Edits to a minibinder against a GFA family protein

The target was a GFA family protein from Paracoccaceae.

Target sequence: MAPRAQVSGHCLCGAVRFTAAVRTRETHCCHCEMCRRWTGSALLAVSIAPDDIVFDGAETIRTYASSDWAERAWCDRCGSTLYYRLSVDGFGPRTYEMSLGLFDDPGAFPMAKEIFIDRKPTAYAFAGDHRRLTEAEHLAARGLA

Starting binder: GDELSDEEQEELVELAEKLVKEAKSKEEARKAKKALQRMGKLANPETKAILWNVFKKLIRKFFPNQHDFAFLDDQ

All structures and binding outcomes described here came from computational prediction, and none were measured.

1. The first variant combined R30L, K41T and K48S. In the starting binder, Arg30 and Lys41 formed salt bridges with the target's Asp68 and Asp89, while Lys48 hydrogen-bonded to the backbone of target Gly90 and lay against Phe91. Predicted affinity was about unchanged, so the start remained the best design so far. The replacements made little contact, but binder Asp73 gained a salt bridge with target Arg142, which may have offset the losses.

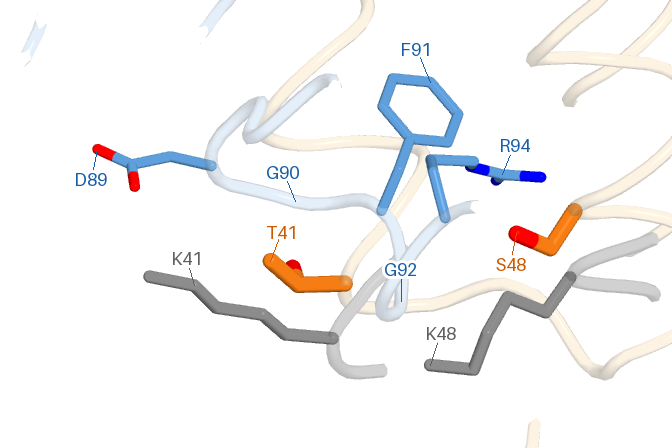
K41T and K48S near target Asp89, Gly90 and Phe91, with old side chains gray, new ones orange and target residues blue. Dashes in these pictures mark polar contacts in a single prediction; the discussion ignores those that don't recur across predictions.

2. F71V shrank a binder loop residue that rested on the target's Cys30, Tyr84 and Glu97. The predicted effect was neutral, and the edit was not kept. Valine still reached Cys30 and Tyr84, suggesting that a smaller hydrophobic group could serve here.

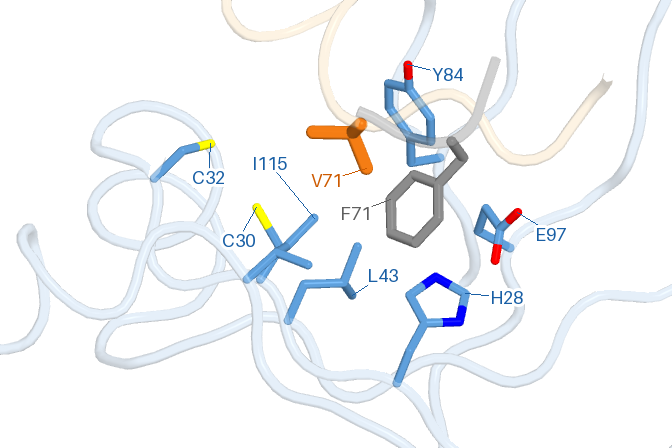
F71V with target Cys30, Tyr84 and Glu97.

3. D74S removed a charge near the binder's C-terminus, where Asp74 had no consistent target contact. This was expected to hurt, and it was dropped. The variant could not be placed on the target with confidence, leaving no contacts to explain the result.

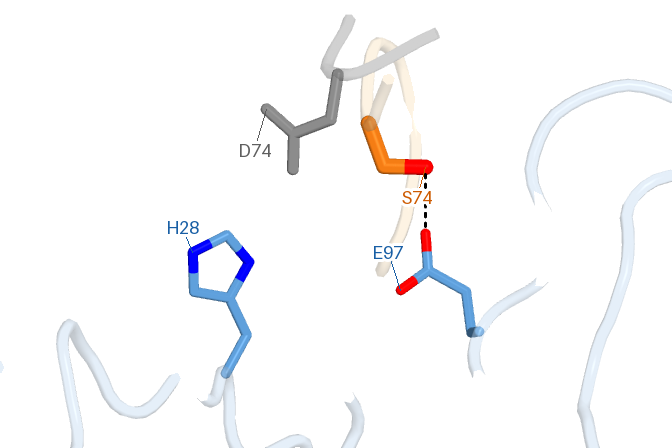
D74S with target His28 and Glu97.

4. Q37E altered the binder's second helix, where Gln37 touched target Val88 and Asp89 and hydrogen-bonded to the Asp89 backbone. Predicted affinity rose, making this the best design so far. Glu37 kept only the contact with Asp89, an unlikely partner for another acid. Binder Lys41 settled against Asp89 and Asp73 paired with target Arg142, so any benefit may have been indirect.

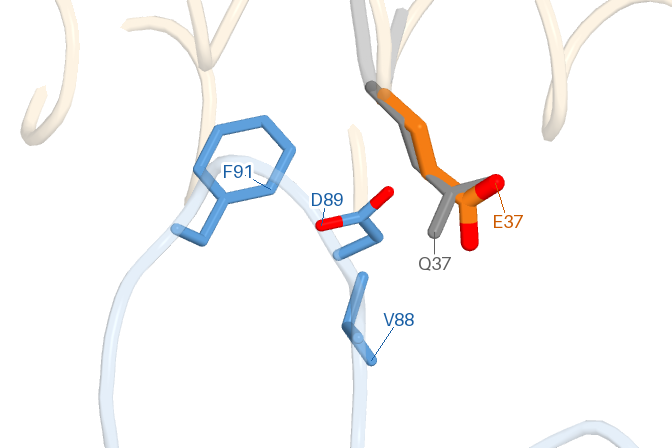
Q37E beside target Val88, Asp89 and Phe91.

5. Q75L replaced the binder's terminal glutamine, which lay against target Thr95. The edit was predicted to stabilize the complex and was carried forward. Leu75 met target Phe91 instead, a natural partner for a nonpolar side chain. Binder Asp68 also gained a hydrogen bond to target Ser66, and both changes may have contributed.

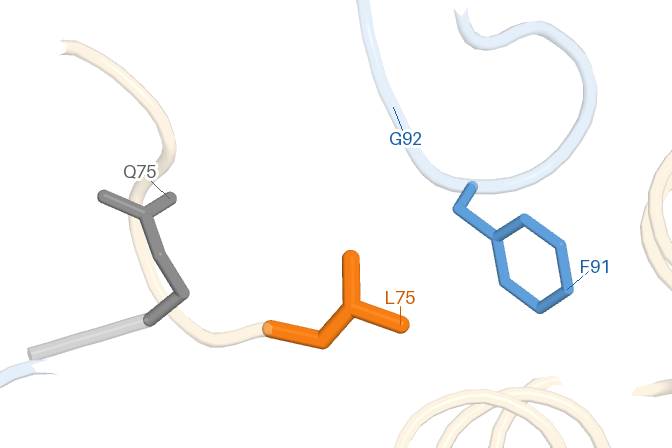
Q75L near target Phe91 and Gly92, with the old binder overlaid on the new pose.

6. L51E, Q66K and F71L came together. Leu51, in the binder's third helix, touched target Phe91, Gln66 touched Trp69, and Phe71 covered Cys30, Leu43, Ala45, Tyr84 and Glu97. Predicted affinity fell sharply, and the set was discarded. No reliable pose emerged. Putting a charge against Phe91 was a plausible cause, though the three effects could not be separated.

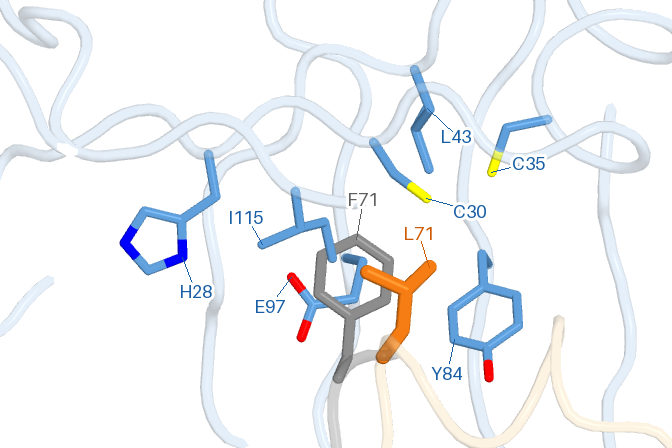
F71L among target Cys30, Leu43, Tyr84 and Glu97.

7. D74E lengthened a binder side chain that only grazed target Ala141 and Arg142. The predicted effect was negative, so aspartate stayed. Glu74 found no lasting partner, but so little contact was lost that the reason was unclear.

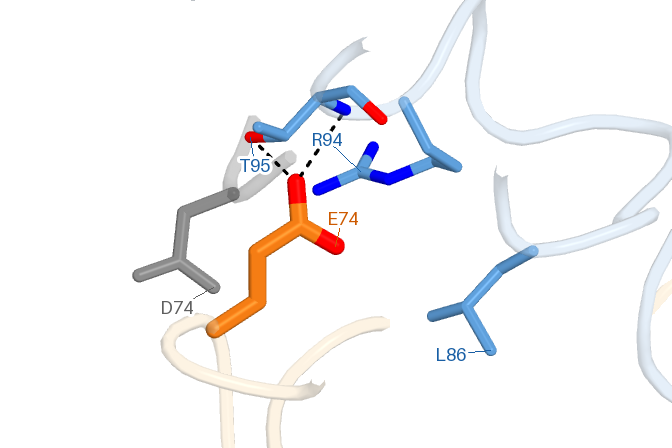
D74E near target Leu86, Arg94 and Thr95, with the old binder overlaid on the new pose.

8. G40S added a side chain in the binder's second helix, where Gly40 brushed target Gly90 and Phe91. It was predicted to destabilize the complex substantially and was not adopted. Ser40 touched both residues and hydrogen-bonded to the Gly90 backbone, while binder Lys48 lost its own bond there and its contact with Phe91. In this setting, serine may have displaced more than it supplied.

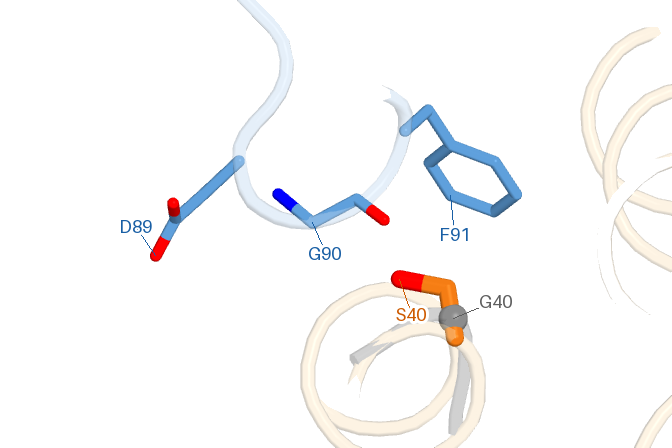
G40S against target Asp89, Gly90 and Phe91.

9. L75D put an acid in place of the binder leucine that leaned on target Phe91. Predicted affinity fell steeply, and leucine was retained. Asp75 had no stable contact, and binder Lys56, Ile59 and Gln66 lost their holds on target Arg142, Leu144 and Trp69. Losing a hydrophobic anchor may have loosened this particular arrangement.

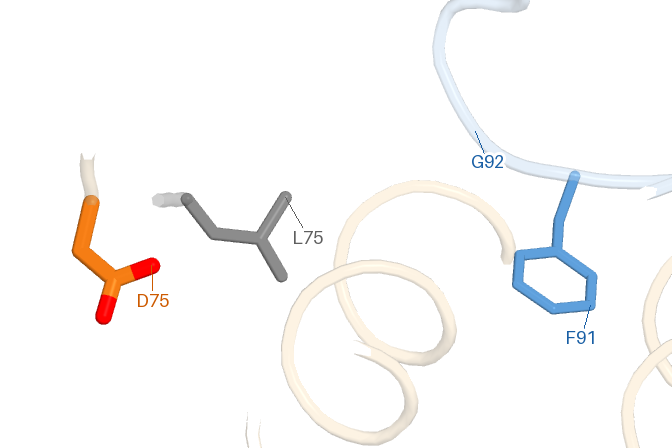
L75D near target Phe91 and Gly92.

10. L72M changed a binder loop residue that contacted target Leu86 and made a backbone hydrogen bond to Arg142. The edit was expected to hurt and was left behind. Methionine preserved both interactions, so local contacts gave no explanation. Elsewhere, binder Ile59 and Arg60 let go of target Leu144 and Gly143, which may have mattered.

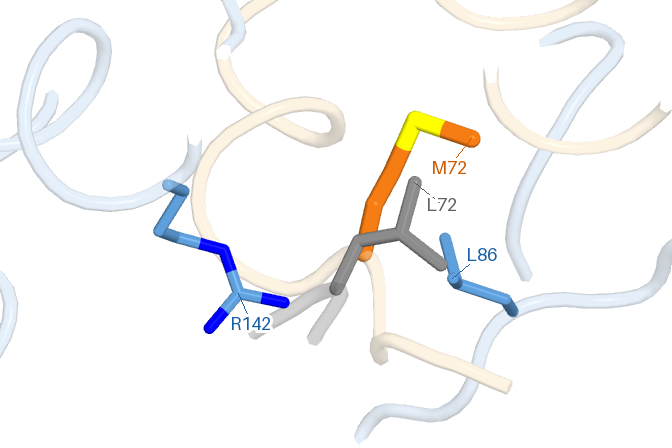
L72M with target Leu86 and Arg142.

11. This variant joined K33M, F69Y and F71L. Binder Lys33 touched target Trp69 and hydrogen-bonded to the backbones of Asp68 and Ser87. Binder Phe69 lay on target Trp69 and Leu144, and Phe71 covered the patch around Tyr84. The predicted effect was positive, and all three entered the best design so far. Met33 stayed on Trp69, Leu71 kept only Tyr84, and Tyr69 reached Leu139 and hydrogen-bonded to Glu135. The added hydroxyl offered one plausible reason, but no edit was tested alone.

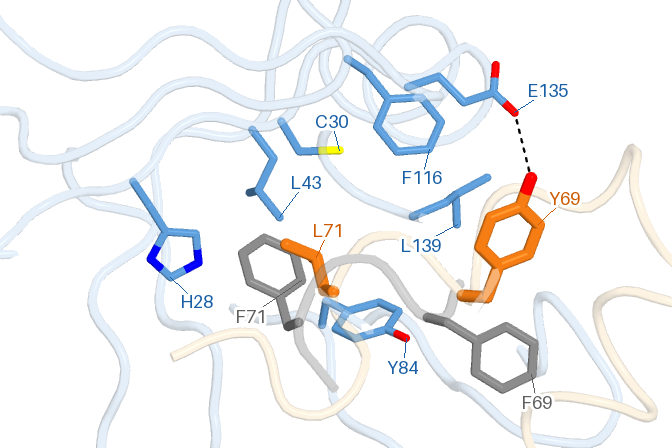
F71L and F69Y with target Tyr84, Glu135 and Leu139.

12. H67K, A70H and L75D all fell in the binder's tail. His67 touched target Cys32, Met34 and Phe116 and hydrogen-bonded to the Glu33 backbone. Ala70 touched Cys32 and Phe116, with a backbone bond to His138, and Leu75 now rested on His28. Predicted affinity held about level, and the set was not kept. The pose shifted, with Lys67 forming a salt bridge to target Glu135 while lying near the like-charged Arg119. His70 occupied the Tyr84 patch and Asp75 had no regular partner, so gains and losses may have cancelled.

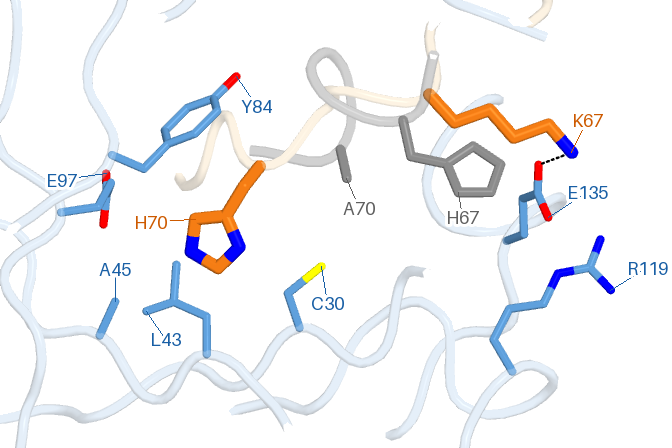
A70H and H67K with target Tyr84, Glu97, Arg119 and Glu135.

13. H67K was then made alone, replacing the binder histidine beside target Cys32, Met34 and Phe116. It was predicted to stabilize the complex, giving a new best design so far. Lys67 again formed a salt bridge with target Glu135, probably helped by its reach and reliable positive charge. Binder Leu36 and Ile59 also picked up target Phe91 and Leu144. By comparison, A70H and L75D together appeared to have masked this benefit.

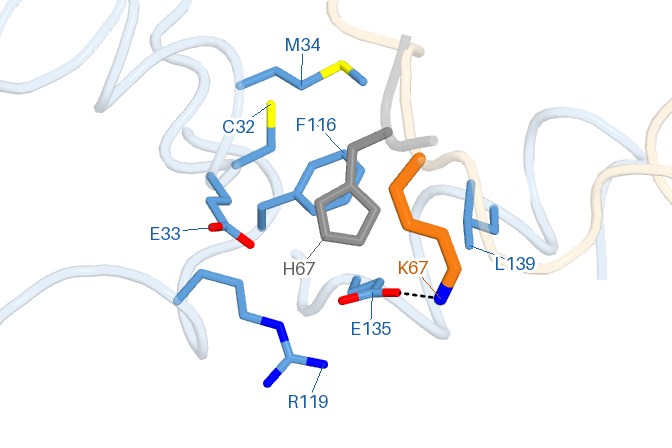
H67K with target Cys32, Met34, Phe116 and Glu135.

14. N53K changed a residue in the binder's third helix that had no persistent target contact. Predicted affinity fell, so asparagine remained. Lys53 found no partner either. Binder Trp52 and Ile59 lost target Val88 and Leu144, hinting at an indirect effect on how the helix sat.

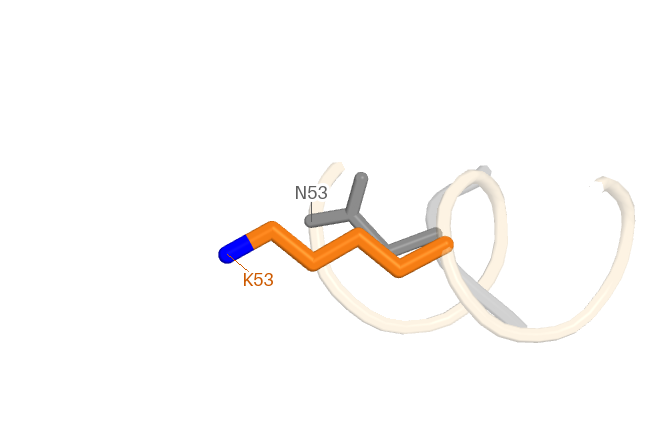
N53K, with no target residue close enough to draw.

15. L51F enlarged a binder side chain that met target Phe91. It was expected to make little difference and was not carried forward. Phe51 kept that contact, while binder Glu37 lost Phe91 and Trp52 lost Val88. The site seemed to accept either hydrophobic residue without rewarding extra bulk.

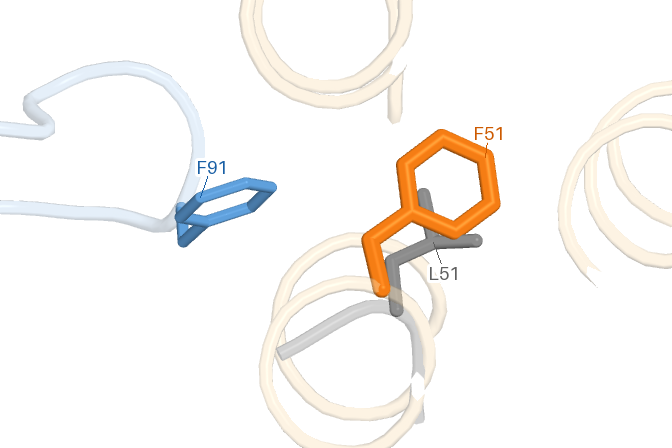
L51F against target Phe91.

16. D74E was tried again, with binder Asp74 now in a salt bridge to target Arg142. The predicted effect was negligible, and aspartate stayed. Glu74 only skimmed Arg142, suggesting that the bridge contributed little or was compensated elsewhere. Glutamate had offered no advantage in either setting.

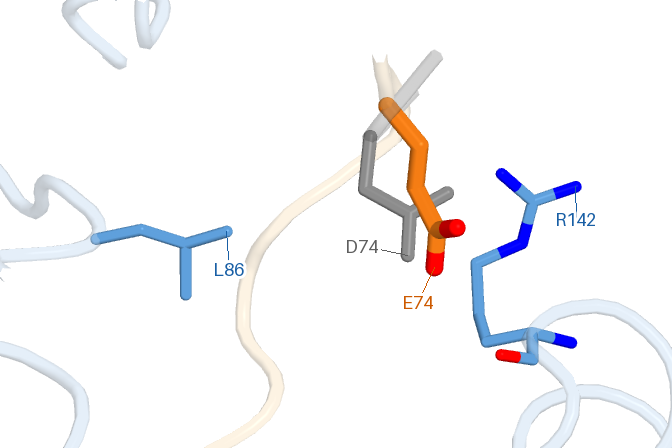
D74E with target Leu86 and Arg142.

17. G40S also returned, at a point when binder Gly40 made only faint contact with target Gly90. Predicted affinity barely moved, so glycine was retained. Ser40 again bonded to the Gly90 backbone and touched Phe91. Binder Lys48 had already given up its Gly90 bond, so serine may have had less to disrupt than in variant 8.

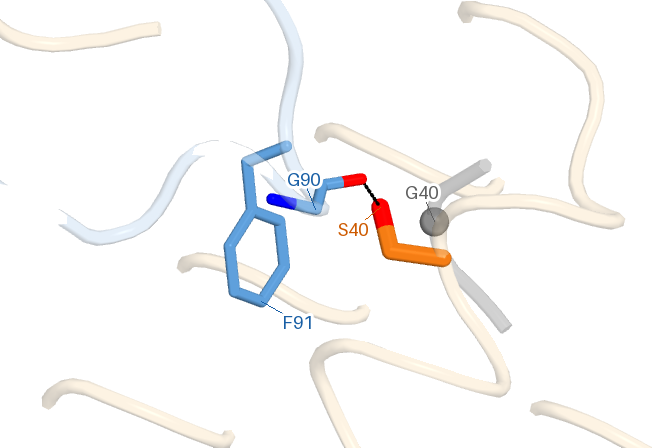
G40S beside target Gly90 and Phe91.

18. K48G removed a side chain from the binder's third helix that lay along target Phe91. A large drop in affinity was predicted, and the edit was discarded. Gly48 scarcely reached Phe91, and binder Leu36 and Trp52 lost Phe91 and Val88, respectively. Serine had made similarly little contact in variant 1 without a net penalty, so glycine's tendency to weaken helices may have been important.

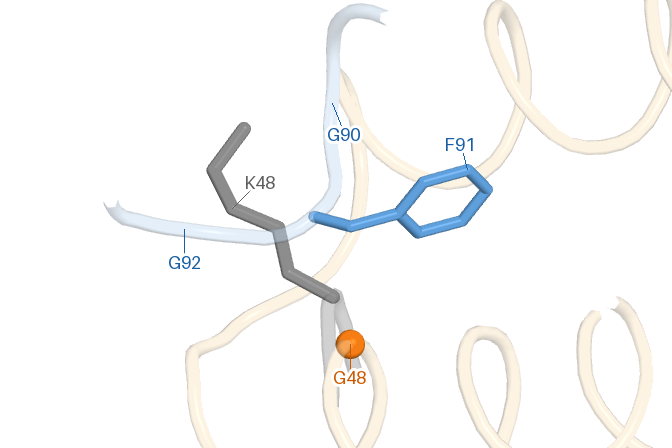
K48G near target Gly90, Phe91 and Gly92.

19. Y69S removed the binder ring that touched target Trp69, Leu139 and Leu144, at a residue whose backbone bonded to His138. It was predicted to destabilize the complex, and tyrosine stayed. Ser69 only brushed target Cys30, Cys32, Cys35 and Phe116, while binder Gln66 and Asp68 lost hydrogen bonds to Ser66. The ring probably both covered hydrophobic surface and positioned the loop.

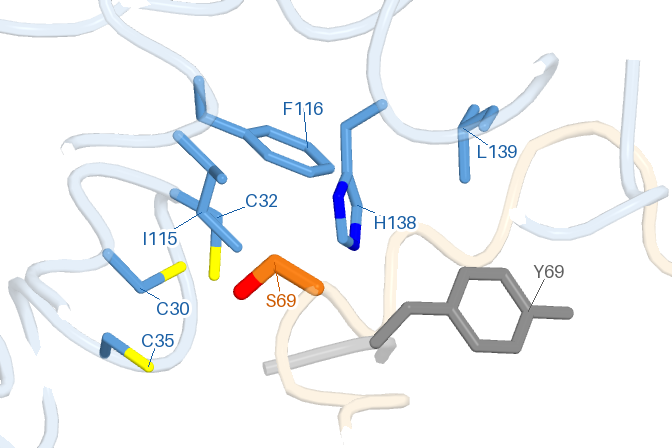
Y69S near target Cys30, Cys32, Cys35 and Phe116.

The overall best was variant 13, carrying K33M, Q37E, H67K, F69Y, F71L and Q75L. Its modelled interface was confident, and its predicted affinity was far above that of the start.

Final binder: GDELSDEEQEELVELAEKLVKEAKSKEEARKAMKALERMGKLANPETKAILWNVFKKLIRKFFPNQKDYALLDDL

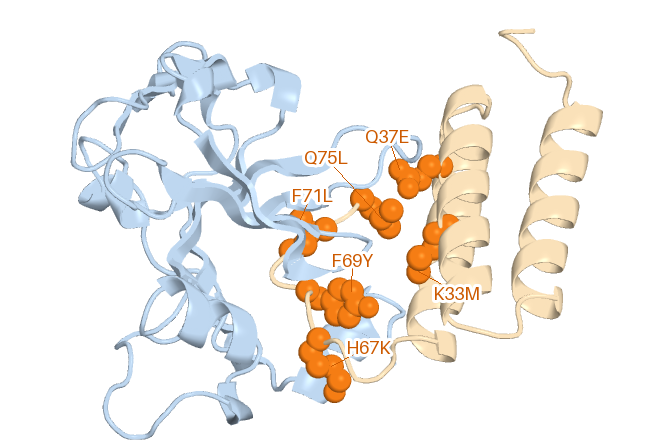
The final complex, with the target pale blue, the binder pale orange and side chains that differ from the start as orange spheres.

For this target, the predictions favored hydrophobic cover over Leu86, Val88, Phe91, Trp69 and Leu144. The binder supplied it through Leu36, Leu51, Trp52, Phe55, Ile59 and Phe63, with Lys48 also lying on Phe91. Most of these were never edited, so their roles rested on modelled contacts alone.

In the binder's tail, the predictions favored lysine at 67 to pair with target Glu135 and an aromatic ring at 69. Position 71 took a hydrophobic residue against target Tyr84, and leucine was preferred at 72 and 75, although the contacts of Leu75 varied between models. Binder Asp68, also never edited, tied into target Ser66, Ser67 and Arg72. Glutamate was favored over glutamine at 37, and neither replacement improved on aspartate at 74.

The predictions argued against glycine at binder position 48, serine at 69 or 74, lysine at 53, methionine at 72 and, less certainly, an acid at 51. Serine at 40 and aspartate at 75 were costly in one setting and tolerated in another, so each edit needed judging in the design that would carry it.